Biochemist: The target is the bacterial UPF0102 protein FDZ69_08450: MTEARLSLGRLGEDLAVRHLEQRGFTILARNHRTPVGELDIVARDRSHLLFIEVKTRRSTAFGVPAEAVGARKQRQIVRAAQWYLASRRFPDLQPRFDVIAVIAGRGEPAVTHIANAFGL

The starting binder is an antibody Fv: VH: DVQLVESGGGLVQPGGSRKLSCAASGFTSRLGATHWVRQAPEMGLEWVAYIYEFFGITYYGDTVKGRFTISRDNPKNTLFLQMTSLRSEDTAMYYCAREELPGPGSIFGMDYWGQGTSVTVSS VL: NIMLTQSPSSLAVSAGERVTMSCKSTQSLLYENLGSSALAWYQQKPGQSPKLLIYWASTRASGVPDRFTGSGSGTDFTLTINSVQPEDLAVYYCHQYYDDPTFGGGTKLEIK

Co-folded model of the target and the binder:
Amino acid sequence: MTEARLSLGRLGEDLAVRHLEQRGFTILARNHRTPVGELDIVARDRSHLLFIEVKTRRSTAFGVPAEAVGARKQRQIVRAAQWYLASRRFPDLQPRFDVIAVIAGRGEPAVTHIANAFGL
Amino acid sequence: DVQLVESGGGLVQPGGSRKLSCAASGFTSRLGATHWVRQAPEMGLEWVAYIYEFFGITYYGDTVKGRFTISRDNPKNTLFLQMTSLRSEDTAMYYCAREELPGPGSIFGMDYWGQGTSVTVSS
Amino acid sequence: NIMLTQSPSSLAVSAGERVTMSCKSTQSLLYENLGSSALAWYQQKPGQSPKLLIYWASTRASGVPDRFTGSGSGTDFTLTINSVQPEDLAVYYCHQYYDDPTFGGGTKLEIK
């Protein structure tokens, strides 16, 4: 992966974290690695435990919705979330899988937060 | 003591419907996946579907997608497989199987299996 | 879907002999961060449900005799029974859990 691509991914995650913090979420982890996959951001509020996938692009030029997460990637995220929860207890929190799509083009970045992007 | 018991099999006509049950007991973790796996007479194992129990997220094999639906009765700790538009190719022994817990020191793979329930699709 | 091919389809050996059977995947099953491949082996004795033998390619499940050994990584996997016993008569299946689960076609083991 090129240095420019790595820098774009970090910018996208930083913008996603700022978005979450501005809305009262507490960040529990970033880039959390498990043997079965990586979780981009884990966050919480009073009632929910969020597993957030961050998707960053410079453009919306190709017709696939930026927030879409394919079935294979969904399974990977869910398995990583199970691993995260295996040694942690959050008895009052409802788990939720979100997507934050970031478009970091020439102008001001656009941040779209899709709650319950997959799962129940 | 961990146990899975399937029920609801039997003879059904092509195009018909059948609802299988998988009653679970003795499990202490809510972080597991329950699978339906089938085996046609004298054939190998074929994965049908699974649910991540805690998250309620379901996945289906291509051969059953759109025809089979997993649902759950949480008070009874019972998982269901609703089968519709049944075909002769769906004739099989249906097992439920549990992948108990992902995580450090956990077993991956289906470490608990029921005894199976037989479904025969025939005119 | 990820396809698994098992070979041989069947074999017959005498008690005490060493048996090796193969499972090959069309795609790598390796989780590089773990250094392990998402592959399990099951034993199905006649008239019984499958029983988990090996997971993560080489880890024995609880209660499985140490004559059962799993090896391999990535796309090529082997189940070895070092000294076959009469009770090992079964069909052996590999299973991948890297993506949507799939099973191999099975290897039938008979004891002469």
């Amino acid at each position: 992966m090129t240095e420019a691509r790595l820098s774009l991914g970090r910018l996208g995650e930083d913008l996603a974290v700022r978005h979450l913090e501005q809305r009262g979420f507490t960040i529990l982890a970033r880039n959390h690695r498990t043997p079965v996959g990586e979780l981009d951001i884990v966050a919480r509020d009073r009632s929910h435990l969020l597993f957030i996938e961050v998707k960053t692009r410079r453009s919306t030029a190709f017709g696939v919705p930026a927030e879409a997460v394919g079935a294979r990637k969904q399974r990977q995220i869910v398995r990583a979330a199970q691993w995260y929860l295996a040694s942690r207890r959050f008895p009052d929190l409802q788990p939720r899988f979100d997507v934050i799509a970031v478009i970091a083009g020439r102008g001001e970045p656009a941040v779209t937060h899709i709650a319950n992007a997959f799962g129940l | 003591d961990v146990q899975l018991v399937e029920s609801g099999g039997g003879l059904v006509q092509p195009g018909g419907s059948r609802k299988l049950s998988c009653a679970a007991s003795g499990f202490t973790s809510r972080l597991g996946a329950t699978h339906w796996v089938r085996q046609a007479p004298e054939m190998g194992l074929e994965w049908v579907a699974y649910i991540y129990e805690f998250f309620g997220i379901t996945y289906y094999g291509d051969t059953v997608k759109g025809r089979f639906t997993i649902s759950r009765d949480n008070p009874k700790n019972t998982l269901f497989l609703q089968m519709t538009s049944l075909r002769s190719e769906d004739t099989a022994m249906y097992y439920c199987a549990r992948e108990e817990l992902p995580g450090p020191g956990s077993i991956f793979g289906m470490d608990y299996w029921g005894q199976g329930t037989s479904v025969t699709v025939s005119s | 879907n990820i396809m698994l091919t098992q070979s041989p389809s069947s074999l017959a050996v005498s008690a005490g002999e060493r048996v090796t059977m193969s499972c090959k995947s069309t795609q790598s099953l390796l989780y590089e961060n773990l250094g392990s491949s998402a592959l399990a082996w099951y034993q199905q004795k006649p008239g019984q449900s499958p029983k988990l033998l090996i997971y993560w390619a080489s880890t024995r499940a609880s209660g499985v005799p140490d004559r059962f050994t799993g090896s391999g990584s990535g796309t090529d996997f082997t189940l070895t029974i070092n000294s076959v016993q009469p009770e090992d008569l079964a069909v052996y299946y590999c299973h991948q859990y890297y993506d949507d689960p799939t099973f191999g076609g099975g290897t039938k083991l008979e004891i002469k």

Where do they meet?

Structural biologist: Along a helical stretch of the target carrying R72, R75, V78, R79, Q82, W83 and L85, and at nearby P35, V36, P95 and F97. VH covers mostly hydrophobic surface, while VL faces the arginines. Binder residues are marked VH or VL and numbered sequentially along each chain; unmarked residues are the target's. All structures and binding effects here are computed, not measured.

Biochemist: The reference is the best design so far, initially the starting one. VH F55, in CDR-H2, rests against V78, A81, Q82, L85, P95 and F97. How would affinity compare with VH F55N?

Structural biologist: Predicted affinity is lower. Asparagine keeps F97 and makes a backbone hydrogen bond with L120, while VH F54 picks up some abandoned contacts. A small polar side chain probably cannot fill this hydrophobic patch.

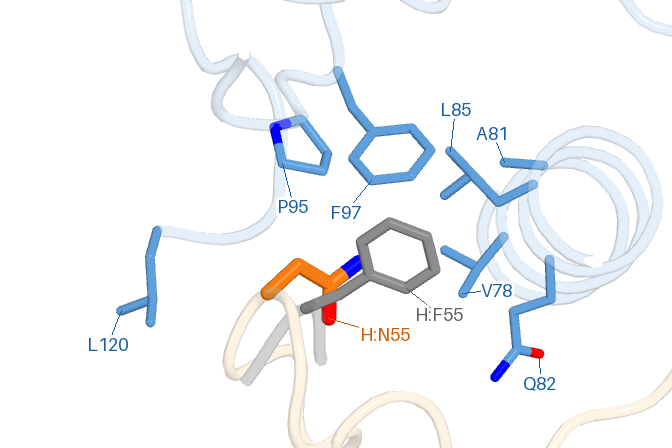
VH F55N near V78, L85, P95, F97 and L120, with the old side chain gray, the new one orange and target residues blue. Dashes in these pictures mark polar contacts in a single prediction; only those that persist from model to model count as bonds in the text.

Biochemist: VL D99, in CDR-L3, touches R72 and forms a salt bridge with R75. True or false: VL D99N binds less tightly.

Structural biologist: False; predicted binding is roughly equal, so the reference stays. Asparagine hydrogen-bonds to R75, suggesting the charge is dispensable.

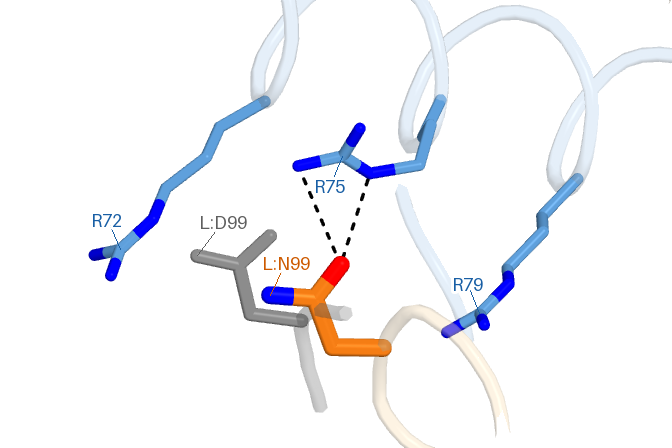
VL D99N with R72, R75 and R79.

Biochemist: VH F54 lies against L85 and P95. Would you expect VH F54W to destabilise the complex?

Structural biologist: No, it is predicted to be greatly stabilised, and this variant becomes the reference. Tryptophan keeps both contacts and hydrogen-bonds to Q94 through a backbone group. VH T58 also gains a backbone bond with L120, and VH L31 reaches A86. The larger ring, with its NH donor, may seat the whole loop better.

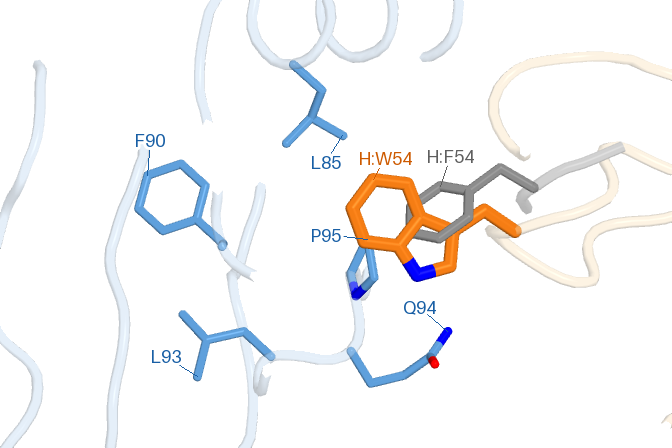
VH F54W with L85, Q94 and P95.

Biochemist: VL Y98 now has a backbone hydrogen bond to R79. What is the expected effect of VL Y98F?

Structural biologist: Essentially none on predicted binding. Phenylalanine only grazes R72 and R75, and the VL D99 salt bridge disappears, so those interactions seem to contribute little. The reference stands.

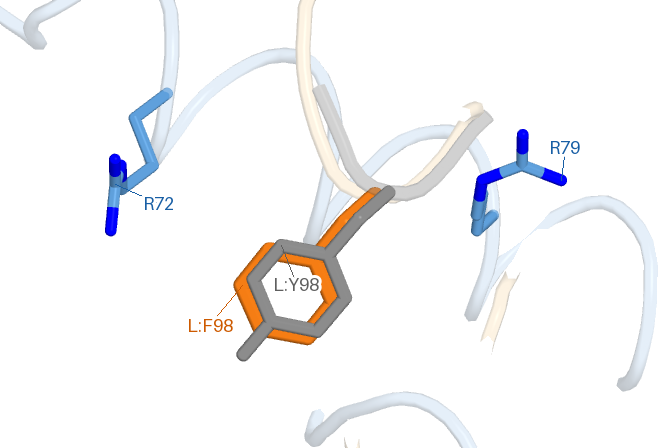
VL Y98F with R72 and R79.

Biochemist: VH F55 covers its hydrophobic patch, VH G103 skims W83 and A86, and VL L34 touches P35. How would VH F55L, VH G103E and VL L34G together change engagement?

Structural biologist: They weaken it greatly in the prediction. The binder shifts, leucine misses V78 and L85, and the bonds to Q94 and L120 go. The glutamate hardly reaches A86, or the glycine P35. Lost hydrophobic packing is a plausible cause, but the replacements cannot be separated here.

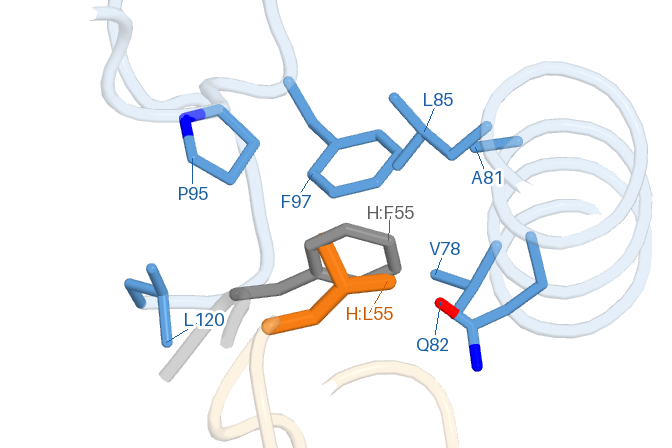
VH F55L with V78, Q82, L85, P95 and F97.

Biochemist: VL Y97 makes a backbone hydrogen bond to R79. How would affinity compare with VL Y97F?

Structural biologist: Predicted affinity is comparable, and the reference stays. The bond survives, presumably because it does not involve the hydroxyl.

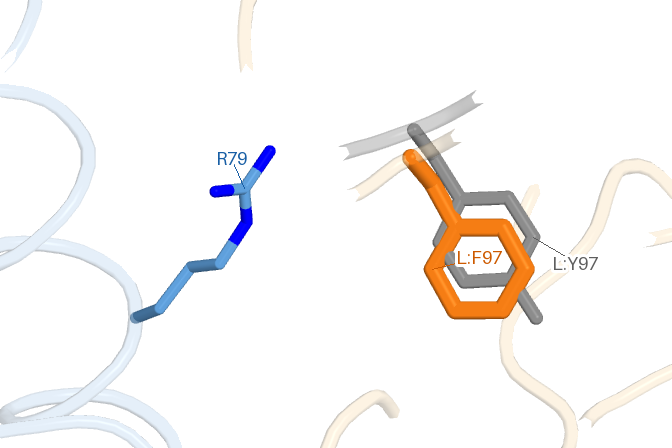
VL Y97F with R79.

Biochemist: Take VH G103E, VL L34I and VL D99A, where the old residues skim W83 and A86, touch P35 and pair with R75, respectively. True or false: this variant binds less tightly.

Structural biologist: False; binding is modelled as about equal, so none is kept. Glutamate finds no stable partner, isoleucine still meets P35, and alanine has a backbone hydrogen bond to R75. These positions look tolerant, though opposing effects could cancel.

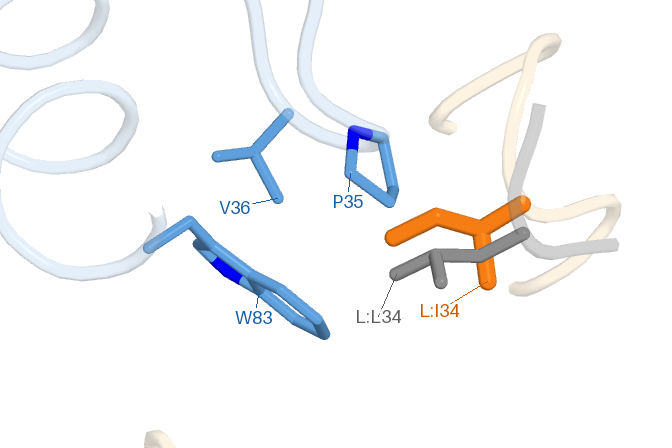
VL L34I with P35, V36 and W83.

Biochemist: VH W54 engages L85, P95 and Q94. VL Y31, in CDR-L1, touches V36 and hydrogen-bonds to R79, and VL D99 pairs with R75. Would VH W54F, VL Y31F and VL D99G destabilise the complex?

Structural biologist: Yes, severely, by prediction. The phenylalanines keep their hydrophobic contacts but lose the bonds to Q94 and R79, and glycine scarcely meets the arginines. The VH T58 bond with L120 also goes. Undoing the earlier tryptophan gain is the likeliest cause, though the others may contribute.

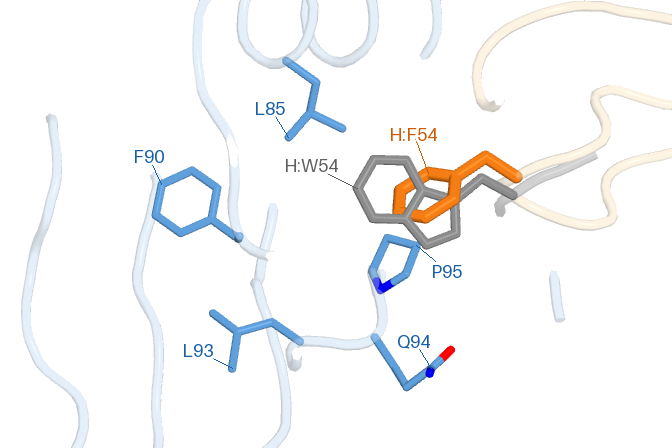
VH W54F with L85, Q94 and P95.

Biochemist: VH R30 brushes P91, VH P102 sits against Q82, and VL D99 pairs with R75. What should VH R30Y, VH P102R and VL D99E do to binding?

Structural biologist: They are expected to diminish it. Tyrosine meets R89 and glutamate pairs with R72, but the new arginine has no steady contact, and the bonds to Q94 and L120 are lost. Removing proline may loosen CDR-H3, although no replacement is isolated.

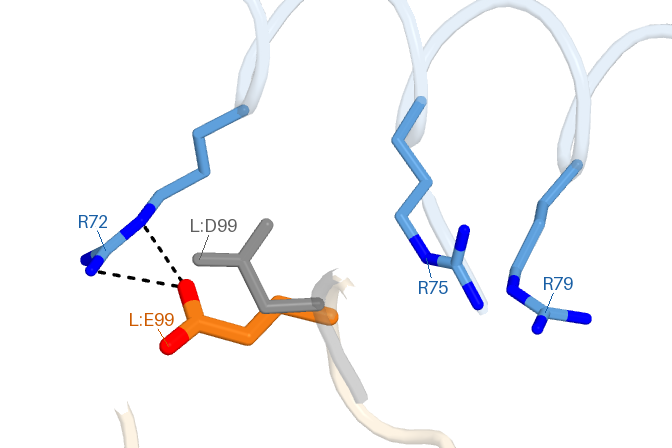
VL D99E with R72, R75 and R79.

Biochemist: VH L101, in CDR-H3, touches Q82. How would VH L101F change engagement?

Structural biologist: It strengthens predicted engagement, giving a new reference. The ring spans Q82, W83 and A86, and that broader coverage of the helix probably explains the gain. VH Y52 gains a hydrogen bond to R75, while VL D99 and VL D100 lose their salt bridges to it.

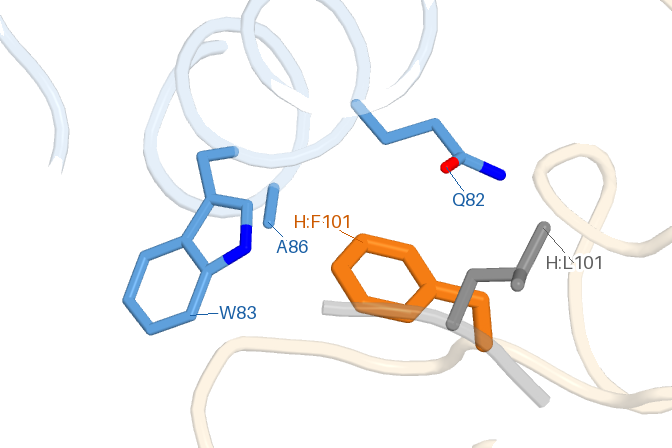
VH L101F with Q82, W83 and A86.

Biochemist: VH F55 still contacts V78, Q82, L85, P95 and F97. How would affinity compare with VH F55L alone?

Structural biologist: Predicted affinity is far lower. Leucine retains only P95 and F97, and VH Y50 and VH Y52 lose their bonds to R75. Hydrophobicity alone seems insufficient: the ring's reach apparently links helix and strand. This could also account for the earlier combination containing VH F55L.

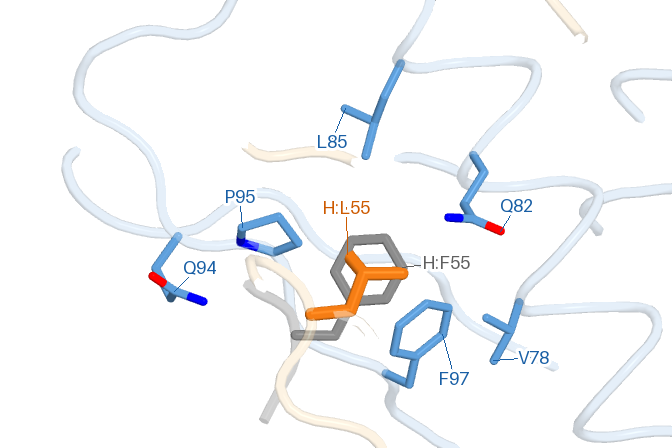
VH F55L with V78, Q82, L85, P95 and F97.

Biochemist: VH Y50 lies against R75 and hydrogen-bonds to it, while VH I107 and VH F108 have no steady target contact. True or false: VH Y50L, VH I107T and VH F108Y together bind less tightly.

Structural biologist: False; the variant is predicted to bind more tightly and becomes the reference. The new tyrosine leans on R79 and hydrogen-bonds to W83, whereas leucine hardly reaches R75 and threonine makes no steady contact. The tyrosine's interactions are a plausible explanation, but the gain belongs to the set.

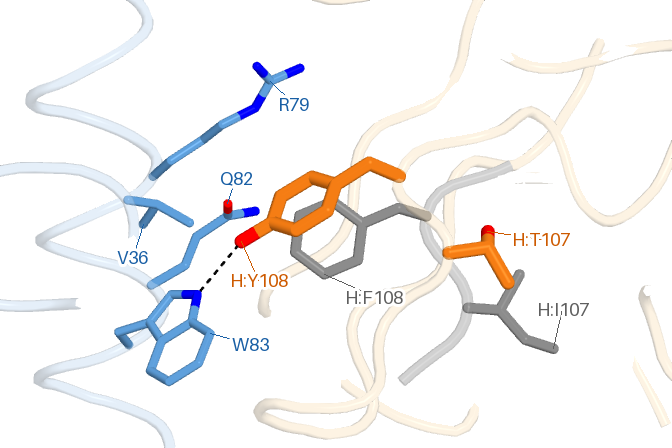
VH F108Y and VH I107T with V36, R79, Q82 and W83.

Biochemist: VL Y31 still touches V36 and hydrogen-bonds to R79. Would VL Y31F alone destabilise the complex?

Structural biologist: No, modelled stability stays about the same, and so does the reference. Phenylalanine rests against both V36 and R79, perhaps offsetting the lost bond. That makes it a less likely cause of the earlier drop with VH W54F.

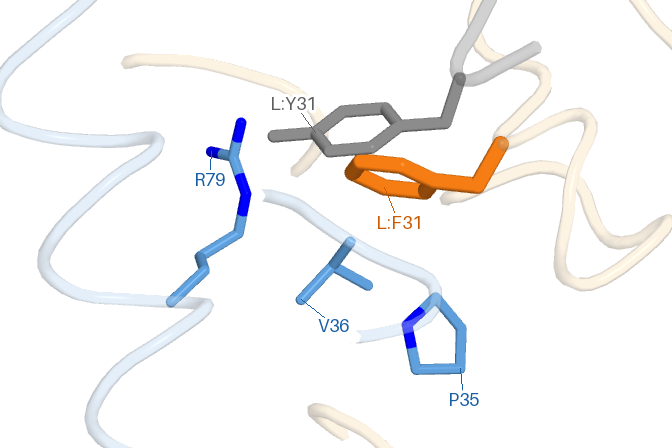
VL Y31F with P35, V36 and R79.

Biochemist: VL D99 now just rests against R72. What is the expected effect of VL D99S?

Structural biologist: No appreciable effect is expected, and it is not kept. Serine preserves the R72 contact, again suggesting that this position needs no charge.

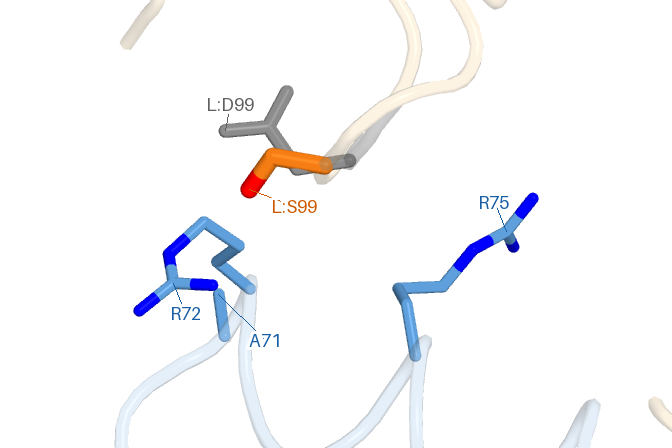
VL D99S with A71, R72 and R75.

Biochemist: Which design is best overall?

Structural biologist: The one carrying VH Y50L, F54W, L101F, I107T and F108Y, with VL unchanged. It has a confidently modelled interface and is predicted to bind far better than the start: VH: DVQLVESGGGLVQPGGSRKLSCAASGFTSRLGATHWVRQAPEMGLEWVALIYEWFGITYYGDTVKGRFTISRDNPKNTLFLQMTSLRSEDTAMYYCAREEFPGPGSTYGMDYWGQGTSVTVSS VL: NIMLTQSPSSLAVSAGERVTMSCKSTQSLLYENLGSSALAWYQQKPGQSPKLLIYWASTRASGVPDRFTGSGSGTDFTLTINSVQPEDLAVYYCHQYYDDPTFGGGTKLEIK

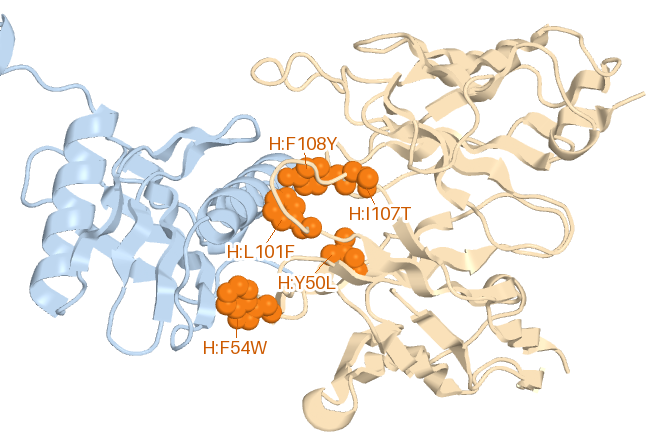
The final complex, with the target pale blue, the binder pale orange and side chains that differ from the start as orange spheres.

Biochemist: What does this target want from a binder?

Structural biologist: The predictions favor aromatic side chains across its helix and neighbouring strands. That means phenylalanine at VH 55 over V78, L85, P95 and F97, tryptophan at VH 54 beside L85 and Q94, and phenylalanine at VH 101 against Q82 and W83. Tyrosine at VH 108, meeting R79 and W83, looks useful, though it is only seen with VH L50 and VH T107.

The arginine-facing side is more forgiving. VL 31, 97 and 98 each accept tyrosine or phenylalanine, and VL 99 accepts asparagine or serine. VL D100 pairs with R75 in the final model but is never varied. The predictions argue against smaller side chains at VH 55, against returning VH 54 to phenylalanine, and against combinations that cost the hydrogen bonds to Q94 and L120.